# A nanobody against a FaeA-like protein

The target, a FaeA-like protein from Enterobacterales: MAELKVTRRESLRLQHALLIALQQLAPSVTNNRLPPQTSWPSTRQLAMALDIGIYRARYLLLDMVRKNHVVVSNSAVNNSLRWFPIEKTIPSPADNSLPDKVINK

The starting nanobody: EVQLVESGGGLVQPGGSLRLSCAASGSTSGINFMAWYRQAPGKGRELVAGIFSSGLTVYADSVKGRFTISRDNAKNTLYLQMNSLRPEDTAVYYCAFSRTGSLMASDADYWGQGTLVTVSS

Backbone model:
């Protein structure tokens, strides 16, 4: 009973909260260019913002990269991966929804 | 399947310019990130510049202000304009296309064979 299971609904809730935290912490895009990767939020910052473990935050963020909600830095910056929200519309018919809830058939 | 063919590499003096091209053929459906990576001898591949399907761009700090990434959707071609070249820019330059927003080379889905850029006097 000491091991907590992360349900699919809880994972989606945390990923939504991660996106909000990313938007609050990430520097602004100017001239349609990403700011320097050293300025992007770290895994530790995001984990602290949600009061969750760093390993759990990294796992959720990597899943969000697969879903095209988050950009991950090309390497660790100061020993930590960096994250940036993809705010701009990726070509998609439903830009108001999280892809994890979209049924594609 | 996507096939990528790079061109435009060569030997150039410091301070010179080159323009790299990456012609894509096949289905590019689902591609989100298109980028140039480079690899110097004995080193890993590093991101040089990338452009997302949204038009958002990213540059390595070492090339910022000197290199410009662009694409021509009609020709399905990715470009890298390289100005003010330095000996440190000497590397094989690779074009890569990715389905996700990961900037990691290990996460790219399609690669060209590379084009050599040598900056030497």
């Amino acid at each position: 009973m000491a091991e907590l299971k992360v349900t699919r609904r809880e994972s989606l809730r945390l990923q939504h909260a991660l996106l909000i935290a990313l938007q609050q912490l990430a520097p602004s895009v100017t001239n349609n260019r990403l700011p320097p990767q050293t300025s992007w939020p770290s895994t530790r910052q995001l984990a602290m913002a949600l009061d969750i473990g760093i390993y759990r935050a990294r796992y959720l963020l990597l899943d969000m990269v697969r879903k095209n909600h988050v950009v991950v830095s090309n390497s660790a910056v100061n020993n930590s991966l960096r994250w940036f929200p993809i705010e701009k519309t990726i070509p998609s018919p439903a830009d108001n929804s999280l892809p994890d809830k979209v049924i594609n058939k | 399947e996507v096939q990528l063919v790079e061109s435009g590499g060569g030997l150039v003096q410091p301070g010179g310019s080159l323009r790299l091209s990456c012609a894509a053929s096949g289905s590019t459906s689902g591609i989100n990130f298109m980028a140039w990576y480079r690899q110097a001898p004995g080193k890993g591949r590093e991101l040089v510049a990338g452009i997302f399907s949204s038009g958002l761009t990213v540059y390595a700090d070492s090339v910022k202000g000197r290199f410009t990434i662009s694409r021509d959707n009609a020709k399905n071609t990715l470009y890298l304009q390289m100005n003010s070249l330095r000996p440190e820019d000497t590397a094989v330059y690779y074009c890569a296309f990715s389905r996700t927003g990961s900037l990691m080379a290990s996460d790219a889905d399609y690669w060209g064979q590379g084009t050599l850029v040598t900056v030497s006097s």

The site spans a target loop carrying V29, N32, R33 and L34, a strand from V70 to V72, and the residues flanking that strand, including V65, R66, N68, S73 and N74. The binder's CDR2 lies along the loop, where its T57 pairs backbone to backbone with target N32 and L34. CDR3 meets the strand, where binder L103 pairs similarly with target V72.

Numbering runs sequentially along each chain, without an antibody scheme, and both chains have an N32. All structures and binding effects here are computed, and none has been measured. Each round mutates the template, meaning the best design up to that point, and is judged against it.

## CDR2 and CDR3 on either side of the site

Round 1 combines F52→Y and G101→N, and the model predicts severely impaired binding. In the template, binder F52 rests against target L34 and V71, while the backbone of binder G101 hydrogen-bonds to target N68. The variant cannot be placed reliably. A hydroxyl may be unwelcome among those greasy residues, or a side chain may not fit where glycine sat, but this pair cannot tell us which. The template stays.

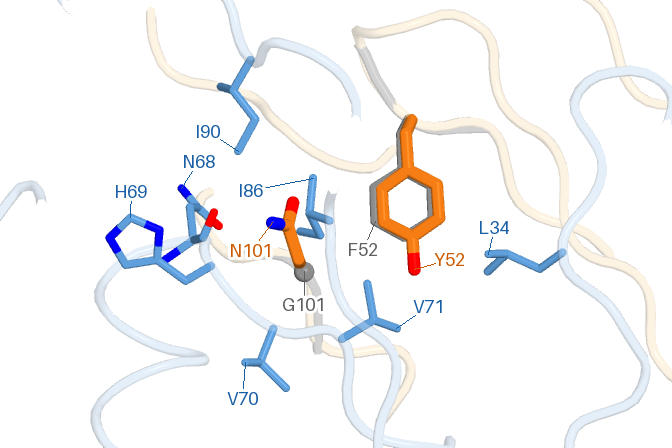
F52→Y and G101→N near target L34, N68 and V71, with the variant laid onto the template's pose, old side chains in gray, new ones in orange and target residues in blue. In every panel, a dashed line is a polar contact in that particular model; the description keeps to bonds found in a majority of the models.

In round 2, the binder carrying S54→G and S102→E shows a large loss of predicted affinity. Binder S54 only grazes target N32 and T89, and binder S102 grazes target V65 and V72. No dependable pose emerges for the variant. Burying a glutamate's charge beside valines could be costly, although this round alone cannot separate the two mutations.

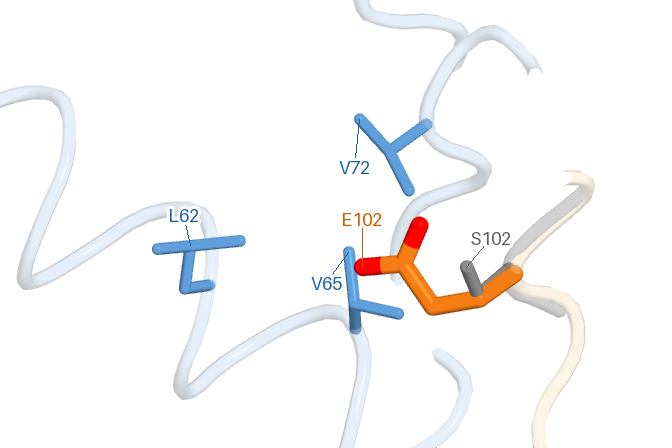
S102→E near target L62, V65 and V72, with the variant laid onto the template's pose.

Given S102→L in round 3, the binder is expected to bind much worse. Leucine might seem a natural partner for target V65 and V72, yet the model finds no convincing way to seat the variant. Since leucine is uncharged, lack of room is the likelier problem. Serine's light contact need not mean there is space to fill.

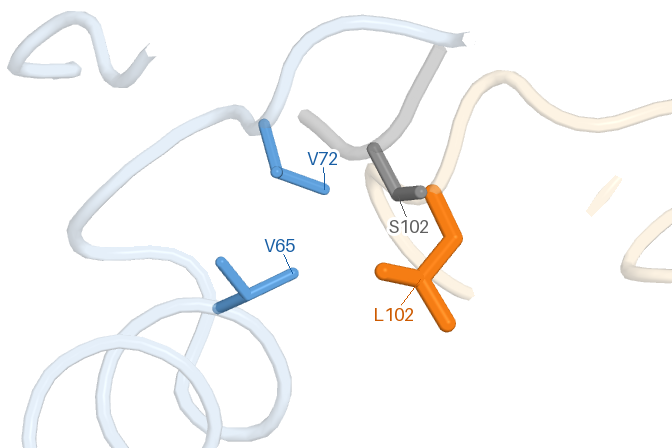
S102→L beside target V65 and V72.

Round 4 pairs V58→T with S102→G, and computed affinity falls below the template's. Binder T58 still touches target L34, as valine did, while G102 brushes only target V65. The binder settles differently: its L103 loses both its contact with target W40 and its backbone bond to V72, and its framework residue L47 leaves target N74. Neither mutation is kept.

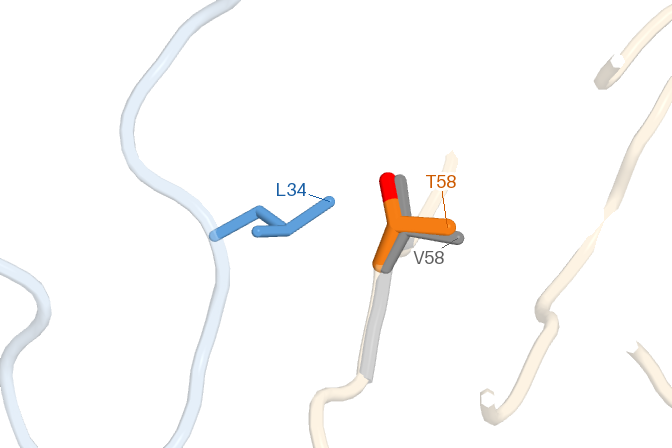
V58→T beside target L34, with the template laid onto the variant's pose.

Round 5 makes S54→G alone, which is roughly neutral for predicted binding. The faint contacts of this CDR2 position move from target N32 and T89 to T89 and P91, and binder F52 gains a contact with T89. The serine side chain seems dispensable in this template, which points to S102→E as the main trouble in round 2. With nothing gained, serine stays.

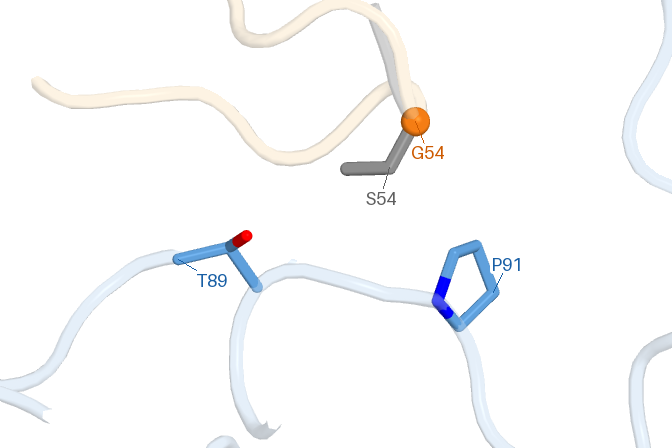
S54→G near target T89 and P91, with the template laid onto the variant's pose.

For F52→A in round 6, the model predicts weaker binding. Alanine cannot reach target L34 and V71 as the phenylalanine ring does, and it makes no lasting contact. Binder G101 gains a backbone bond with target V72, but this apparently does not compensate. Position 52 seems to need enough nonpolar bulk to cover that patch.

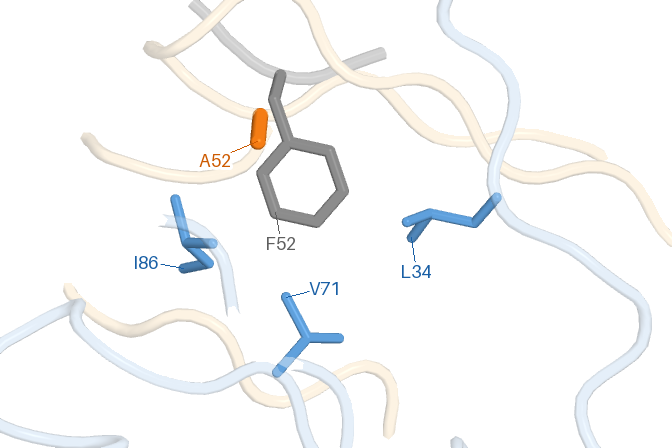
F52→A near target L34, V71 and I86.

In round 7, the binder with only S102→G loses predicted affinity. Glycine still brushes target V65 but no longer V72. Next door, binder L103 loses its backbone bond to V72 and its contact with target S73, and binder L47 again leaves target N74. This mutation could therefore account for round 4. Glycine probably loosens the loop, whereas serine may be small enough to fit while still steadying the backbone.

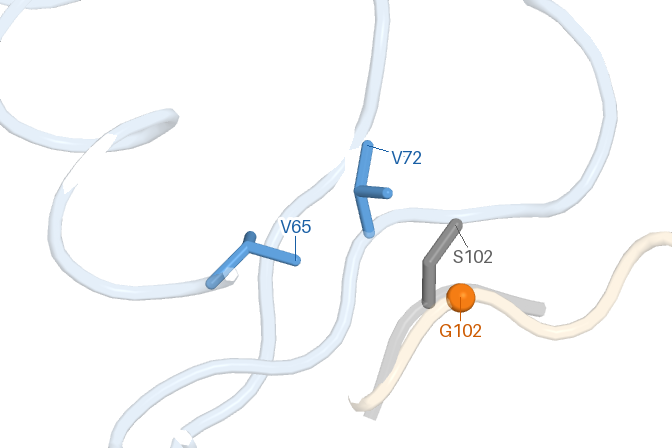
S102→G beside target V65 and V72.

With V58→F and G101→I in round 8, the binder is predicted to bind far worse. The template has V58 against target L34 and the G101 backbone bonded to target N68; the variant has no trustworthy placement. Both mutations add bulk, so either could be responsible. Still, both variants that replace G101 have fared badly, hinting that CDR3 needs glycine's small size or backbone freedom there.

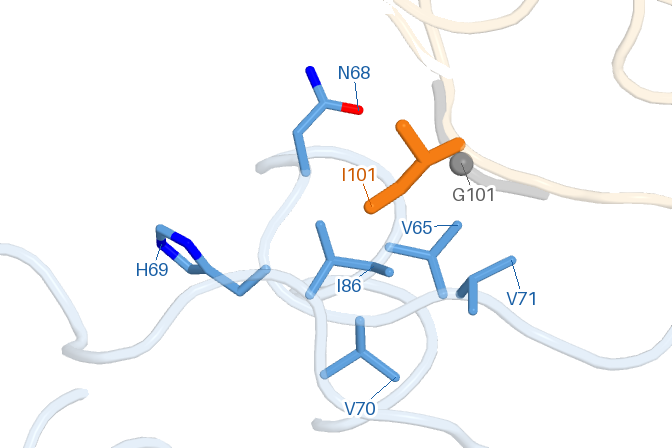
G101→I among target V65, N68, H69, V70, V71 and I86.

After Y59→W and S102→V in round 9, modelled affinity stands below the template's. Tryptophan lies against target R33 as tyrosine did, and valine makes firmer contact with target V72 than serine. However, the binder moves, breaking the backbone bonds from its G55 to target N32 and from its L103 to V72, along with the contact between its L47 and target N74. Those losses plausibly outweigh the local gain, though neither mutation can be singled out.

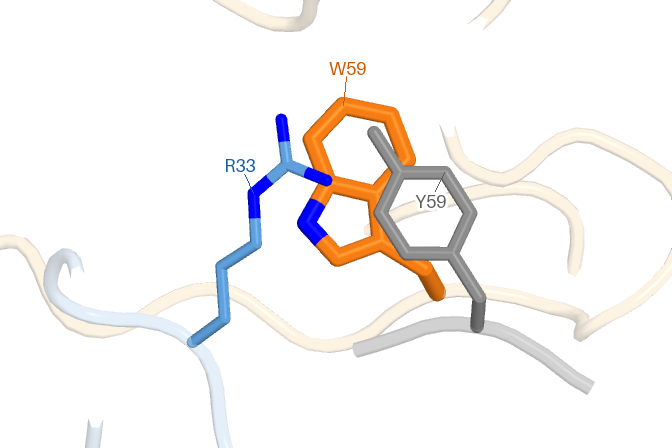
Y59→W beside target R33.

## CDR3 along the target's helix and strand

Round 10 introduces T100→M, which hurts predicted binding. Binder T100 sits at the edge of the interface, just skimming target V65, R66 and N68. The longer methionine lies against R66, and no loss shows up elsewhere, so the contacts do not explain the decline.

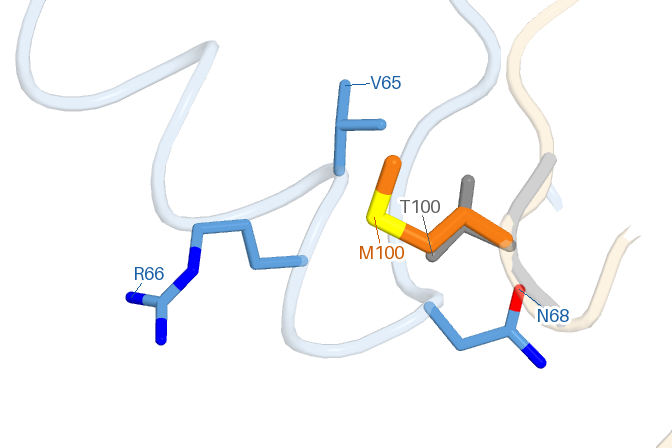
T100→M near target V65, R66 and N68.

For L103→F in round 11, the model predicts greatly impaired binding. Binder L103 nestles among target W40, V71, V72, S73 and N74 while its backbone pairs with V72. With phenylalanine, no reliable complex is found. The ring is hydrophobic too, but its broad, rigid shape probably cannot occupy leucine's place while the backbones stay paired.

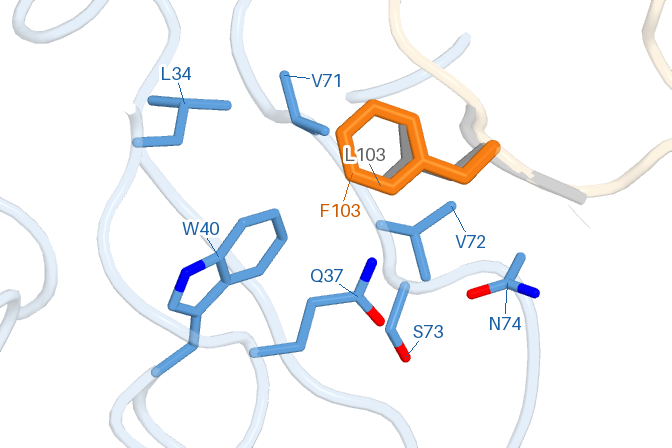
L103→F among target W40, V71, V72, S73 and N74.

In round 12, the binder carrying T100→I shows lower predicted affinity. Isoleucine keeps threonine's branched shape and presses against target V65 and R66, so once more a closer contact brings no benefit. Both replacements at position 100 add bulk and remove a hydroxyl, suggesting that a small polar residue suits this edge. The original template still stands.

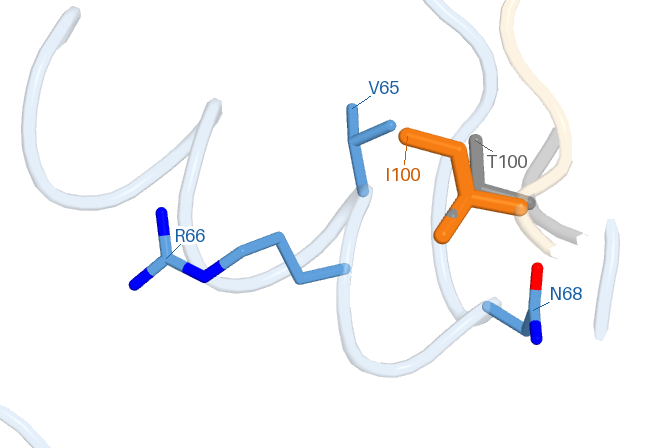
T100→I near target V65, R66 and N68.

## The CDR2 edge and the contacts around it

Given V58→N in round 13, the binder is predicted to bind better. Asparagine keeps valine's contact with target L34, and over in CDR3, binder T100 now rests against target V65 and R66. No new hydrogen bond appears, so the gain may come from a subtle change in how the whole binder sits. This variant becomes the template.

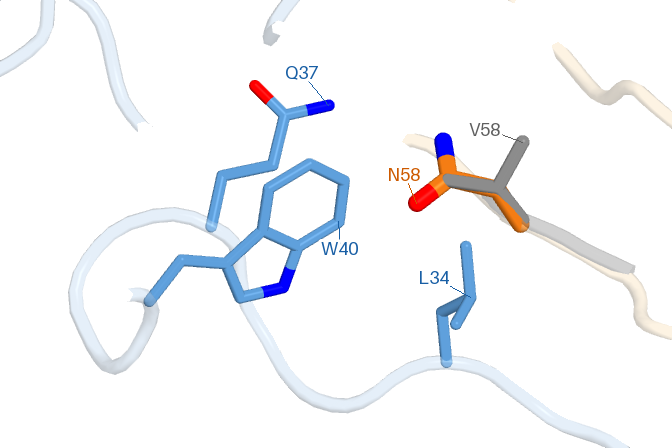
V58→N near target L34, Q37 and W40.

Round 14 makes N32→D in the binder's CDR1, and computed affinity drops far below the new template's. Asparagine both hydrogen-bonds to target N68 and lies snugly against it; aspartate keeps the bond but loses the close fit. The two are nearly the same size, so the likely cost is a negative charge partly shielded from water. A surviving hydrogen bond does not make a mutation harmless.

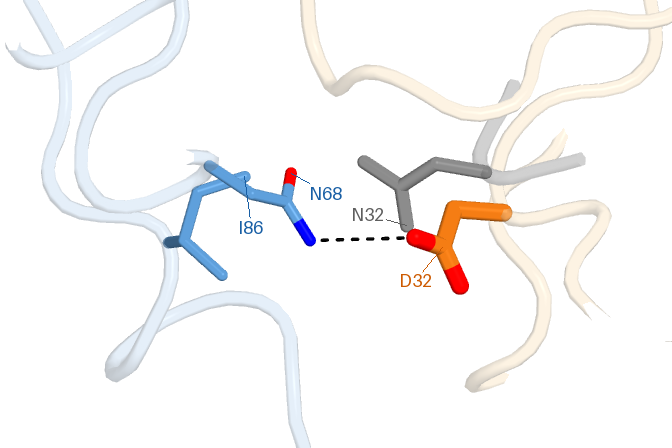
Binder N32→D near target N68 and I86.

In round 15, L103→K is predicted to hurt binding badly. Leucine's contacts with target W40 and V71 through N74 give way to a complex the model cannot settle. Lysine is long and charged, and those neighbours offer no acidic partner. Together with phenylalanine, this suggests a position selective for both shape and chemistry.

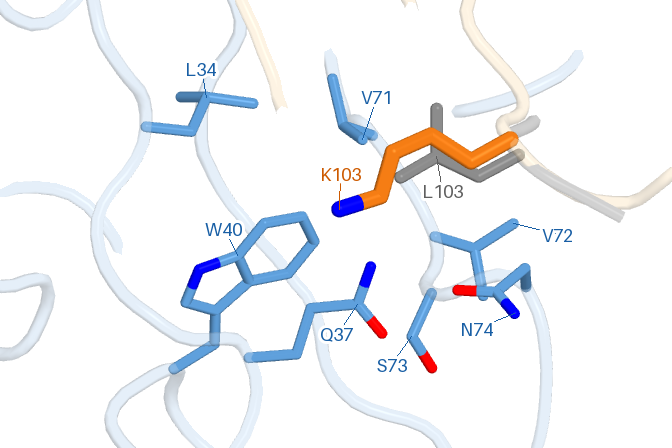
L103→K among target W40, V71, V72, S73 and N74, with the variant laid onto the template's pose.

For Y59→R in round 16, the model predicts essentially unaltered binding. Tyrosine's contact with target R33 is replaced by two positive charges close together, and binder T100 loses touch with target R66. One might expect a penalty, but flexible arginines may escape much of the repulsion if water surrounds them. The template keeps tyrosine.

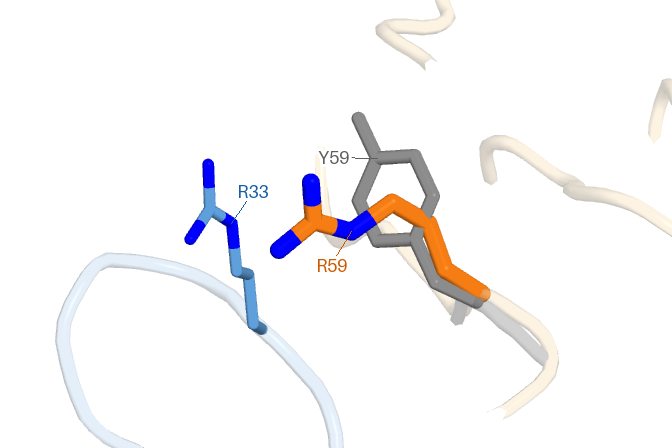
Y59→R beside target R33.

In round 17, the binder carrying L56→I gains predicted affinity. In the current template, leucine contacts target V29 and N32; isoleucine keeps these and also reaches L34, T89 and P91. Binder S54 now hydrogen-bonds to the backbone of target T89, while binder N32 loosens against target N68 and binder T100 against target R66. Moving the branch closer to the backbone seems to fit this largely nonpolar patch better at no extra size. The mutation joins V58→N in the template.

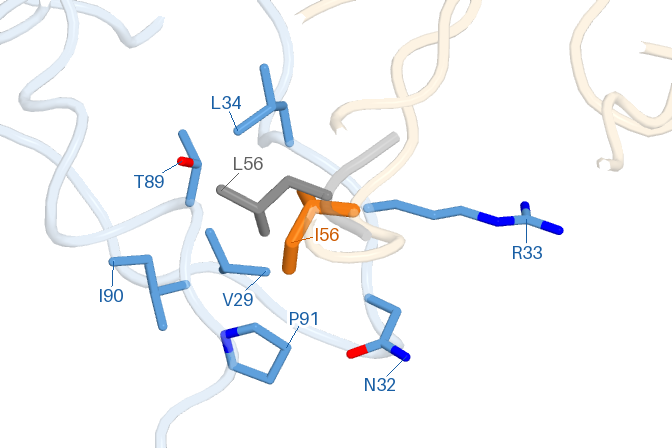
L56→I among target V29, N32, L34, T89 and P91.

With T28→I and F52→L in round 18, the binder is predicted to bind better. Position 28, in CDR1, has no lasting target contact before or after. Binder L52 keeps phenylalanine's contacts with target L34 and V71 and adds T89, so it supplies the nonpolar reach that alanine lacked. That makes F52→L the more plausible contributor, but neither mutation is tested alone. Both are carried forward.

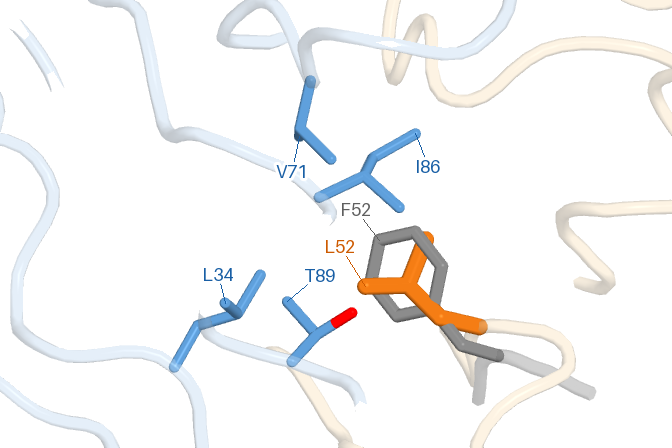
F52→L among target L34, V71, I86 and T89.

After R99→T and L103→Q in round 19, modelled affinity stands far below the template's. Binder position 99 loses its backbone bond to target N68 and now only grazes it. Binder Q103 retains leucine's contacts with target V71, S73 and N74, touches V72 as well, and keeps the backbone pairing. The lost bond, a polar amide placed against valines, or both could explain the drop. Neither mutation is kept.

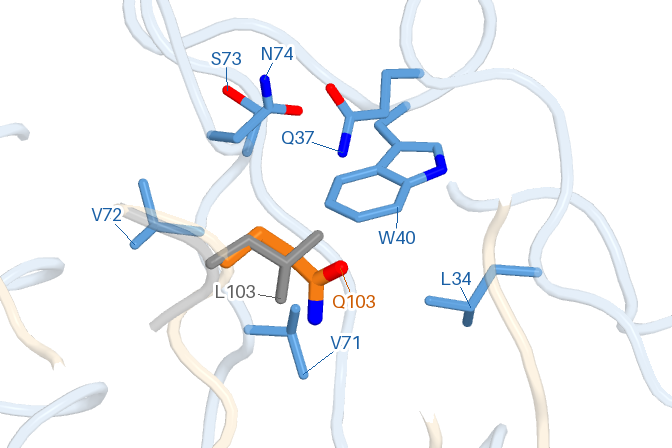
L103→Q among target W40, V71, V72, S73 and N74.

## The whole interface

The best design is the one from round 18, carrying T28→I, F52→L, L56→I and V58→N. It is predicted to bind far better than the starting nanobody, and its interface is modelled with confidence.

Its sequence: EVQLVESGGGLVQPGGSLRLSCAASGSISGINFMAWYRQAPGKGRELVAGILSSGITNYADSVKGRFTISRDNAKNTLYLQMNSLRPEDTAVYYCAFSRTGSLMASDADYWGQGTLVTVSS

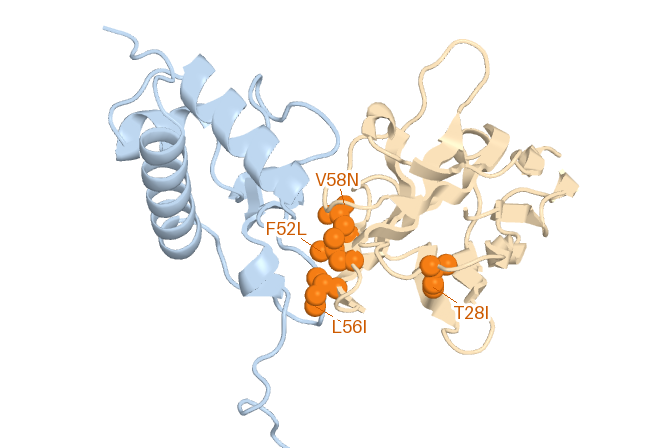
The final complex, with the target in pale blue, the binder in pale orange and the side chains that differ from the start as orange spheres.

The predictions favor a binder held by backbone pairing on both sides of the site. In CDR2, G55 and T57 bond to the target loop at N32 and L34. In CDR3, G101 and L103 bond to target V72, and R99 to target N68. Binder L47 and M104, never varied, add contacts around target N74.

For side chains, the predictions favor medium-sized, branched hydrophobic residues in CDR2: leucine at 52 and isoleucine at 56, covering target V29, L34, V71 and T89. Asparagine suits binder position 58, while 59 tolerates tyrosine or arginine. CDR3 does best with threonine at 100, serine at 102 and leucine at 103, and probably with glycine at 101, although that position was only changed alongside others.

The predictions argue against a negative charge at binder position 32, trimming 52 to alanine, larger hydrophobic residues at 100, either glycine or added bulk at 102, and an aromatic or charged residue at 103. Above all, they favor side chains that fit without disturbing the paired backbones.